Editing an antibody against the 10 kDa chaperonin

The target is the 10 kDa chaperonin: MKAVNHYVVVDKIKEAEKKVGGLLITESTDTENRYLKGKVISVGNLVEGVEVGDVVNYDKHAGHGITHKDKFYFVIRVGDIVLVD

The starting antibody Fv, with each chain numbered sequentially: VH: EVQLQESGPSLVKPSQTLSLTCSVTGDSRTNRRTSWIRKFPGNKLEYMGYIRTGDMTFYHPSLKSRISITRDTSKNQYYLQLNSVTTEDTATYYCARGSLEYWGQGTSVTVSS VL: DIVLTQSPATLSVTPGDSVSLSCRASQSVGRYLHWYQQKSHESPRLLIKYSDELESGIPSRFSGSGSGTDFTLSINSVETEDFGMYFCQQDLNNLPTFGGGTKLEIK

This is the structural model for those sequences.
Amino acid sequence: MKAVNHYVVVDKIKEAEKKVGGLLITESTDTENRYLKGKVISVGNLVEGVEVGDVVNYDKHAGHGITHKDKFYFVIRVGDIVLVD
Amino acid sequence: EVQLQESGPSLVKPSQTLSLTCSVTGDSRTNRRTSWIRKFPGNKLEYMGYIRTGDMTFYHPSLKSRISITRDTSKNQYYLQLNSVTTEDTATYYCARGSLEYWGQGTSVTVSS
Amino acid sequence: DIVLTQSPATLSVTPGDSVSLSCRASQSVGRYLHWYQQKSHESPRLLIKYSDELESGIPSRFSGSGSGTDFTLSINSVETEDFGMYFCQQDLNNLPTFGGGTKLEIK
Repeated sequence: MKAVNHYVVVDKIKEAEKKVGGLLITESTDTENRYLKGKVISVGNLVEGVEVGDVVNYDKHAGHGITHKDKFYFVIRVGDIVLVD
Repeated sequence: EVQLQESGPSLVKPSQTLSLTCSVTGDSRTNRRTSWIRKFPGNKLEYMGYIRTGDMTFYHPSLKSRISITRDTSKNQYYLQLNSVTTEDTATYYCARGSLEYWGQGTSVTVSS
Repeated sequence: DIVLTQSPATLSVTPGDSVSLSCRASQSVGRYLHWYQQKSHESPRLLIKYSDELESGIPSRFSGSGSGTDFTLSINSVETEDFGMYFCQQDLNNLPTFGGGTKLEIK
């Protein structure tokens, strides 16, 4: 699977559970965390600054899911990536 | 064809600084990370760190106080500096490109009096 | 550090045998587990990426499986050129780690 143009294929990294004030926080309950972490699987031919293998932080509302060979990924635009870890 | 070649001294005295060079041919892109890995006697591999786009680096926590990875993109060369070496730093040193799909041939370094 | 434990340490076989090599991670690495071969006096060679994806140019007798913490490299009908060291490597995060290796040797 190969991204084209300014698209990036990411595999979402499941965040560990955390507690704030004794309350268990999961991804579904963390309304203040707008960004997700993902492993970059493929980068389009016009992408700069992001490399395959990077762990990136991207907008949780970005892009769409895709299934390829029974594995689930997200396709986002490079502009939806805010940080490279 | 992407090729990597390590070069540098094969013998370094304890407490000195080990300096190695990785020369890359067949790929002049600066947006590919370049990593240093070493293999100790007994076949144990240790990831040492990388340099990537924007001269951003990552170092293994156990080495962070004495390692430096730099580059010269005009020469397509990548450099490892390891300060204050001991006999425990005796190893074969490799550079690797990308997600470790391309490796150099390795260079053997012995730290001895 | 994510620790990768490979077993067995040494595997002695006759050409034509089929073998499986194990890699166990100290915590889940998802599918970010890769396999390398290293023959004497050579650099590591990538065989399998992302647990089960055969690298281009690698013979189809090599295959990989597993996810999370338990991974297997399989060689169907070992050939004489297959003898050497095999390492697993994970890169879930920015600190890749390697297993201790399995030596595949001729019986």

All structures and changes in binding described here come from computer predictions, not from experiments.

What happens with light Y50W, which enlarges an aromatic ring resting against target I41? Predicted binding is about the same. Tryptophan also rests on I41, so either ring seems to serve, while light N94 loses its hydrogen bond to the target D85 backbone. The starting antibody remains the template, the best design so far.

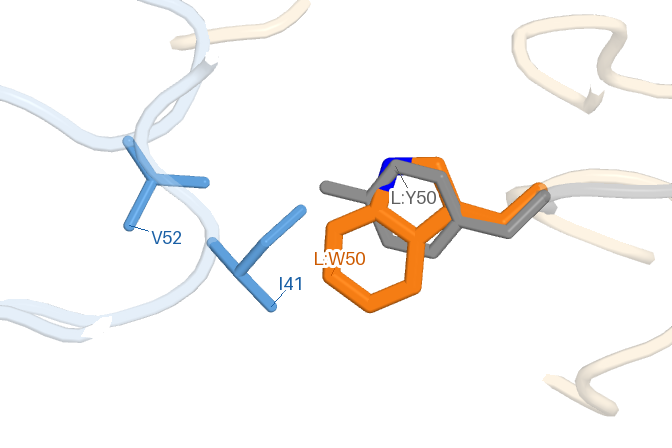
Light Y50W near target I41 and V52, with the old side chain gray, the new one orange and target residues blue. Dashes in these pictures mark polar contacts in a single prediction; a bond that most other predictions lack is treated as absent in the text.

How does heavy N31L with light D52Y/E53Q fare? Heavy N31 grazes target V47 and E51, light D52 forms a salt bridge with target K71, and light E53 brushes that lysine. The combination is predicted to impair binding and is dropped. No reliable pose emerges. Removing the negative charge beside K71 is a plausible cause, but no edit can be singled out.

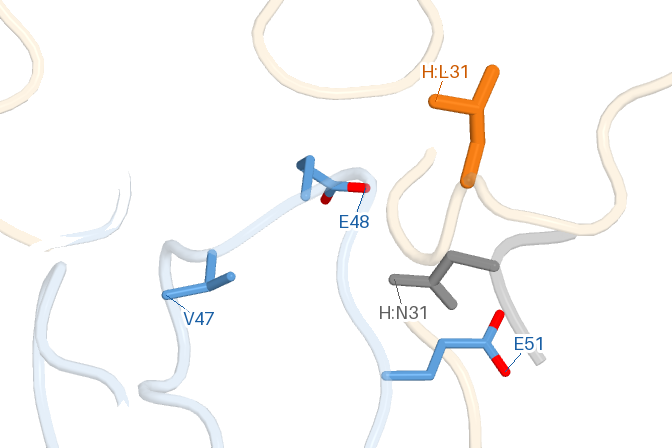
Heavy N31L beside target V47, E48 and E51.

Consider heavy T53S with light Y32F/L92E: what should we expect? Heavy T53 contacts target G49 and hydrogen-bonds to E51. Light Y32 hydrogen-bonds to target D11 and lies against D11, K39 and I41, while light L92 skims target I13, K39 and V55. Predicted binding suffers, and the template stands. With no trustworthy pose, the cause stays open.

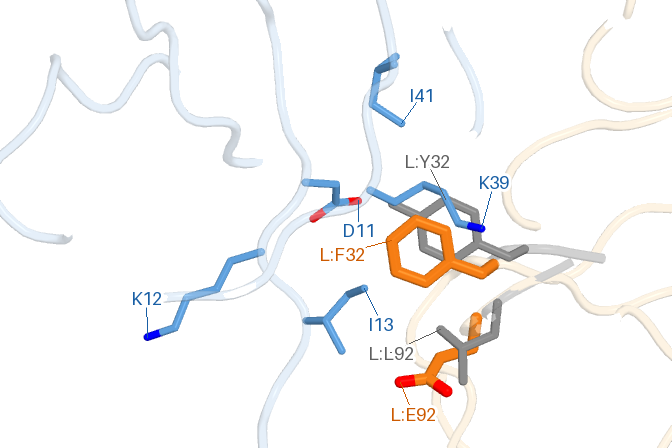
Light Y32F/L92E among target D11, I13, K39 and I41.

What about light Y32M alone, replacing that same tyrosine with a flexible, nonpolar chain? It is predicted to improve binding and enters the template. Methionine packs against target D11 and K39, so the tyrosine's hydrogen bond is evidently dispensable. Contacts also shift elsewhere: heavy R52 takes over the salt bridge to target E51 from heavy R33. Perhaps the flexible chain lets the whole antibody settle differently.

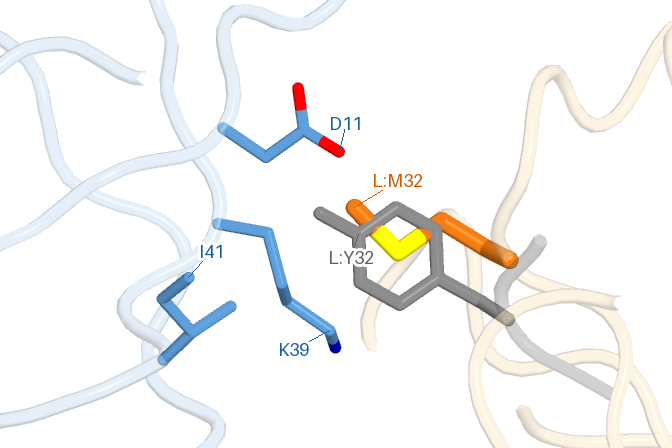
Light Y32M with target D11, K39 and I41.

Does light Y50W behave differently on this template, where the tyrosine still rests on target I41? The predicted binding again holds level, and the edit is left out. Tryptophan simply takes over the same contact.

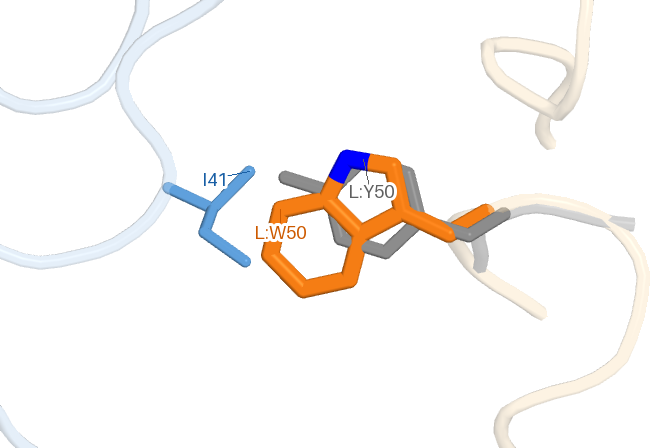
Light Y50W next to target I41.

Light E53 now forms a salt bridge with target K71 and a hydrogen bond with Y73, so what follows from shortening it with E53D? No real change in binding is predicted, and glutamate stays. Aspartate makes no lasting contact, which suggests those interactions contribute little, perhaps because light D52 already pairs with K71.

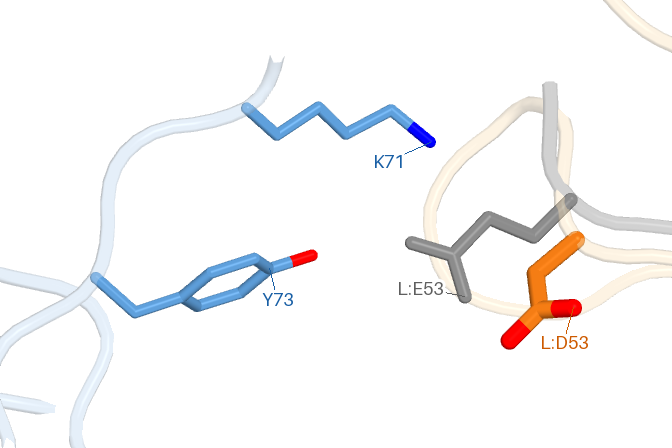
Light E53D near target K71 and Y73.

What does heavy R33K do? The arginine forms a salt bridge with target D54, a backbone hydrogen bond with E51 and a hydrogen bond to the backbone of G53, which it also lies against. The edit is predicted to impair binding severely and is discarded. No dependable pose remains. Charge alone appears insufficient, since lysine keeps it but lacks arginine's flat, branched array of hydrogen-bond donors.

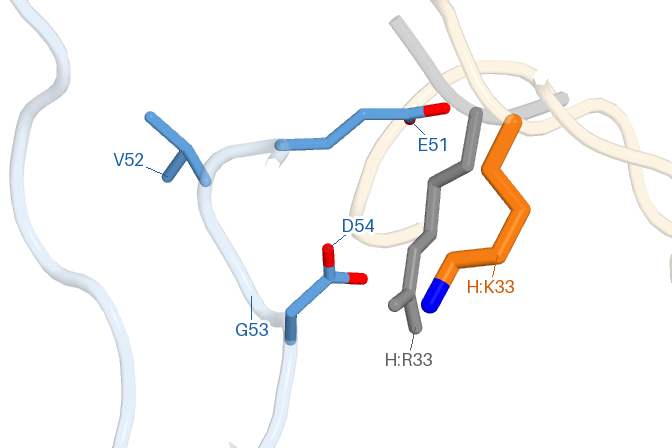
Heavy R33K beside target E51, V52, G53 and D54.

Light G30 has no stable contact with the target; what comes of giving it a side chain with G30Q? Predicted binding improves, and the edit is kept. Glutamine hydrogen-bonds to the backbone of target K12 and K14 and packs against K14. Its long reach and neutral amide probably extend the interface to backbone groups that glycine leaves unused.

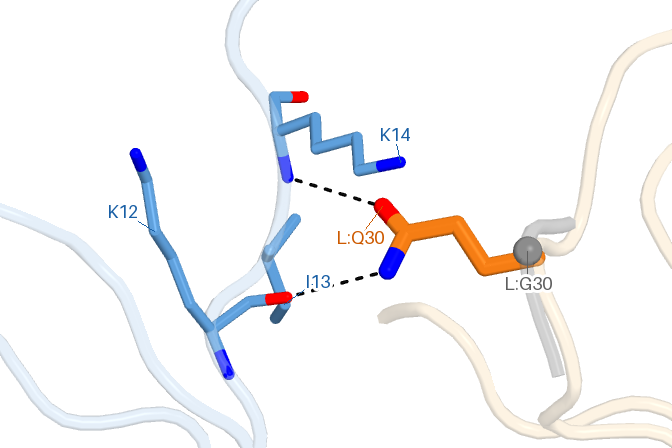
Light G30Q with target K12, I13 and K14.

How do heavy G54L/S99N and light Y50W work together? Heavy G54 has no regular contact, heavy S99 grazes target V52 and G53, and light Y50 touches target I41 and makes a backbone hydrogen bond with K71. This design is predicted to improve binding and becomes the template. Tryptophan now spans target K39 and I41, and light N94 packs against target D85, while the heavy edits add no clear contact. Tryptophan alone was neutral on earlier templates, so the credit belongs to the set.

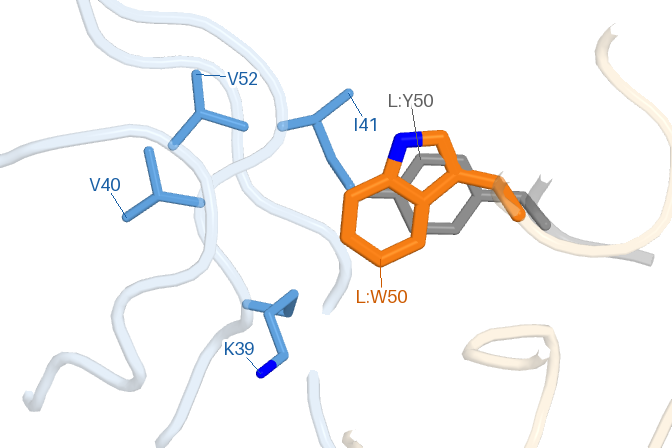
Light Y50W among target K39, V40, I41 and V52.

And heavy F58Y, which adds a hydroxyl to a ring with no persistent target contact? Binding is predicted to stay much as it is, so phenylalanine remains. The tyrosine finds no partner on the target either, probably because it lies too far away.

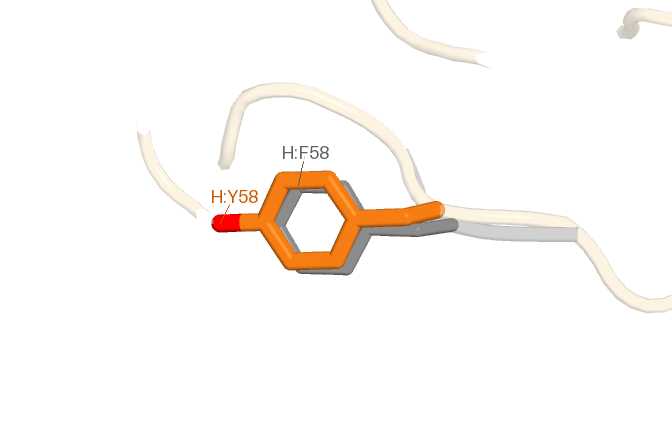
Heavy F58Y, with no target residue close enough to draw.

Heavy N31 only brushes target E51, so what does the longer chain of N31M bring? The prediction shows essentially unchanged binding, and the edit is set aside. Methionine reaches target E48, but a nonpolar chain may gain little against a charged residue.

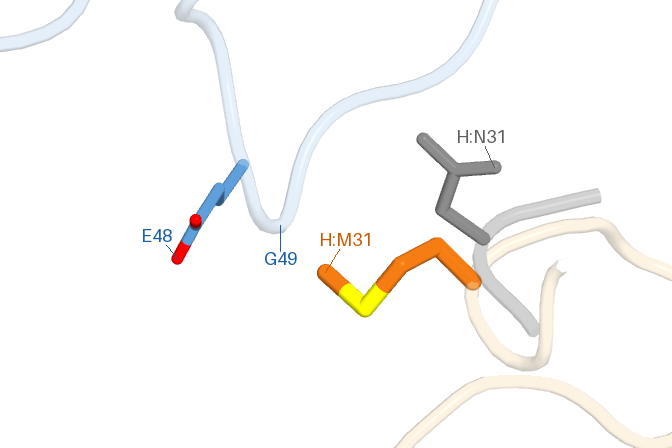
Heavy N31M near target E48 and G49.

What if that asparagine becomes aromatic instead, with heavy N31Y? Once more, predicted binding scarcely moves and the template is unchanged. Tyrosine lies against target E48 and G49, and other contacts appear, including a salt bridge between heavy R32 and target E51. Added contacts do not always mean a better design.

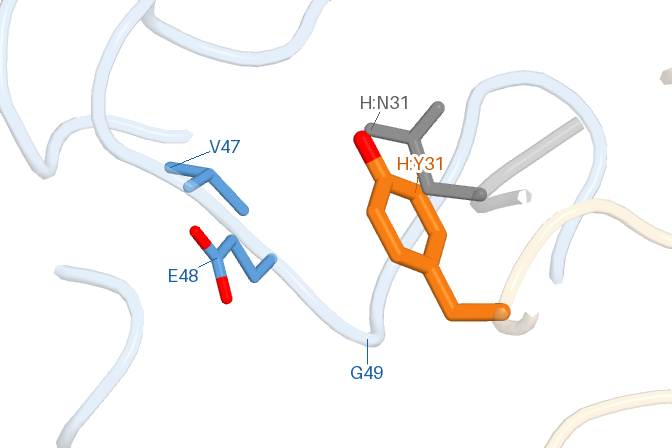
Heavy N31Y beside target V47, E48 and G49.

Where does heavy Y50K lead, replacing a ring that just reaches target D85? It is predicted to improve binding and is carried forward. The lysine has no steady contact, though heavy R33 gains a hydrogen bond to the target V52 backbone and light R31 loses one to the F72 backbone. Longer-range attraction to acidic D85 might help, but the contacts do not explain the gain.

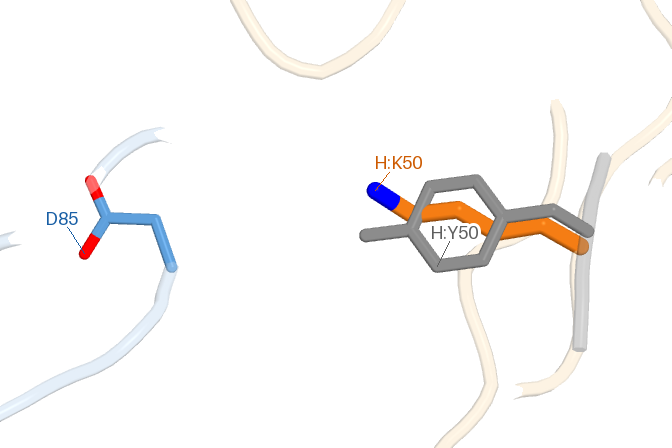
Heavy Y50K near target D85.

How does a nonpolar chain do at heavy R33, with R33L? Here the arginine touches target E51, bonds to it through the backbone, hydrogen-bonds to the V52 backbone and forms a salt bridge with D54. Leucine is predicted to impair binding, so arginine stays. Of those contacts, only the backbone bond with E51 survives. Both replacements point to a need for arginine's polar head, although the contacts do not show why lysine fares worse than leucine.

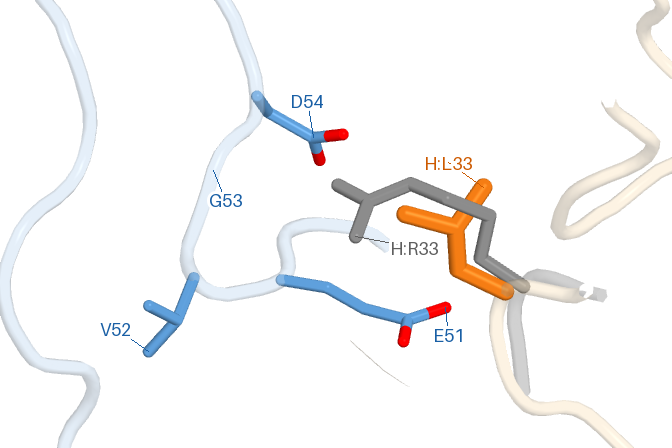
Heavy R33L with target E51, V52, G53 and D54.

What is the effect of light Q30D/W50L/N93L? Light Q30 bonds to the backbone of target K12 and K14, light W50 covers target K39 and I41, and light N93 skims target K39 and V55. Together the edits are predicted to impair binding greatly, and they are rejected. Aspartate loses the backbone bonds and brings a negative charge near target D11. Light L50 touches only I41, and light L93 picks up target I13 as light M32 loses it. Repulsion and lost contacts probably both matter, though their shares cannot be separated.

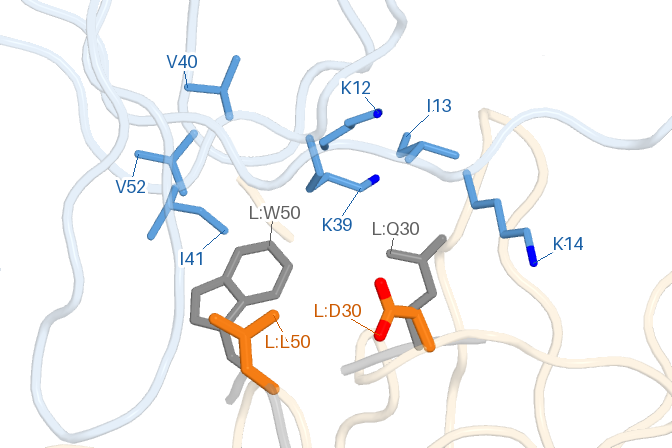
Light Q30D/W50L among target K12, K14, K39 and I41.

The best design overall carries heavy Y50K/G54L/S99N and light G30Q/Y32M/Y50W. It has a confidently modelled interface and is predicted to bind far better than the starting antibody.

Its sequence is: VH: EVQLQESGPSLVKPSQTLSLTCSVTGDSRTNRRTSWIRKFPGNKLEYMGKIRTLDMTFYHPSLKSRISITRDTSKNQYYLQLNSVTTEDTATYYCARGNLEYWGQGTSVTVSS VL: DIVLTQSPATLSVTPGDSVSLSCRASQSVQRMLHWYQQKSHESPRLLIKWSDELESGIPSRFSGSGSGTDFTLSINSVETEDFGMYFCQQDLNNLPTFGGGTKLEIK

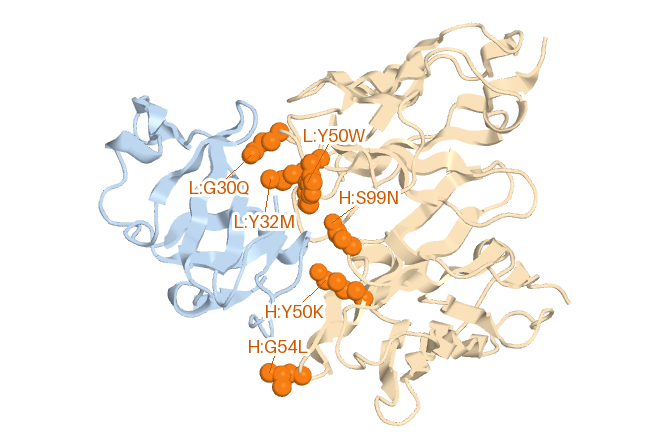
The final complex, with the target pale blue, the antibody pale orange and side chains that differ from the start as orange spheres.

So what does this target want from a binder? The predictions favor arginines facing its acidic stretch around E51 and D54. Heavy R33 has the strongest support, and heavy R52 also pairs with target D54 while bonding to the G49 backbone.

On the light chain, they favor a long, neutral amide at position 30 for the backbone of target K12 and K14, a flexible nonpolar chain at 32 against target D11, I13 and K39, and an aromatic ring at 50 over target I41. Complementary charges surround these: light R31 meets target D11, light D52 meets K71, and light D91 meets K39. Light N94 holds the target D85 backbone. None of these last four is tested alone.

Lysine is favored at heavy 50 for unclear reasons, while the single edits at heavy 31, heavy 58 and light 53 make little difference. Above all, the predictions argue against replacing heavy R33, even with lysine. More tentatively, since the evidence comes from combined edits, they discourage placing an acid near target D11, shrinking light 50 or stripping the negative charge beside target K71.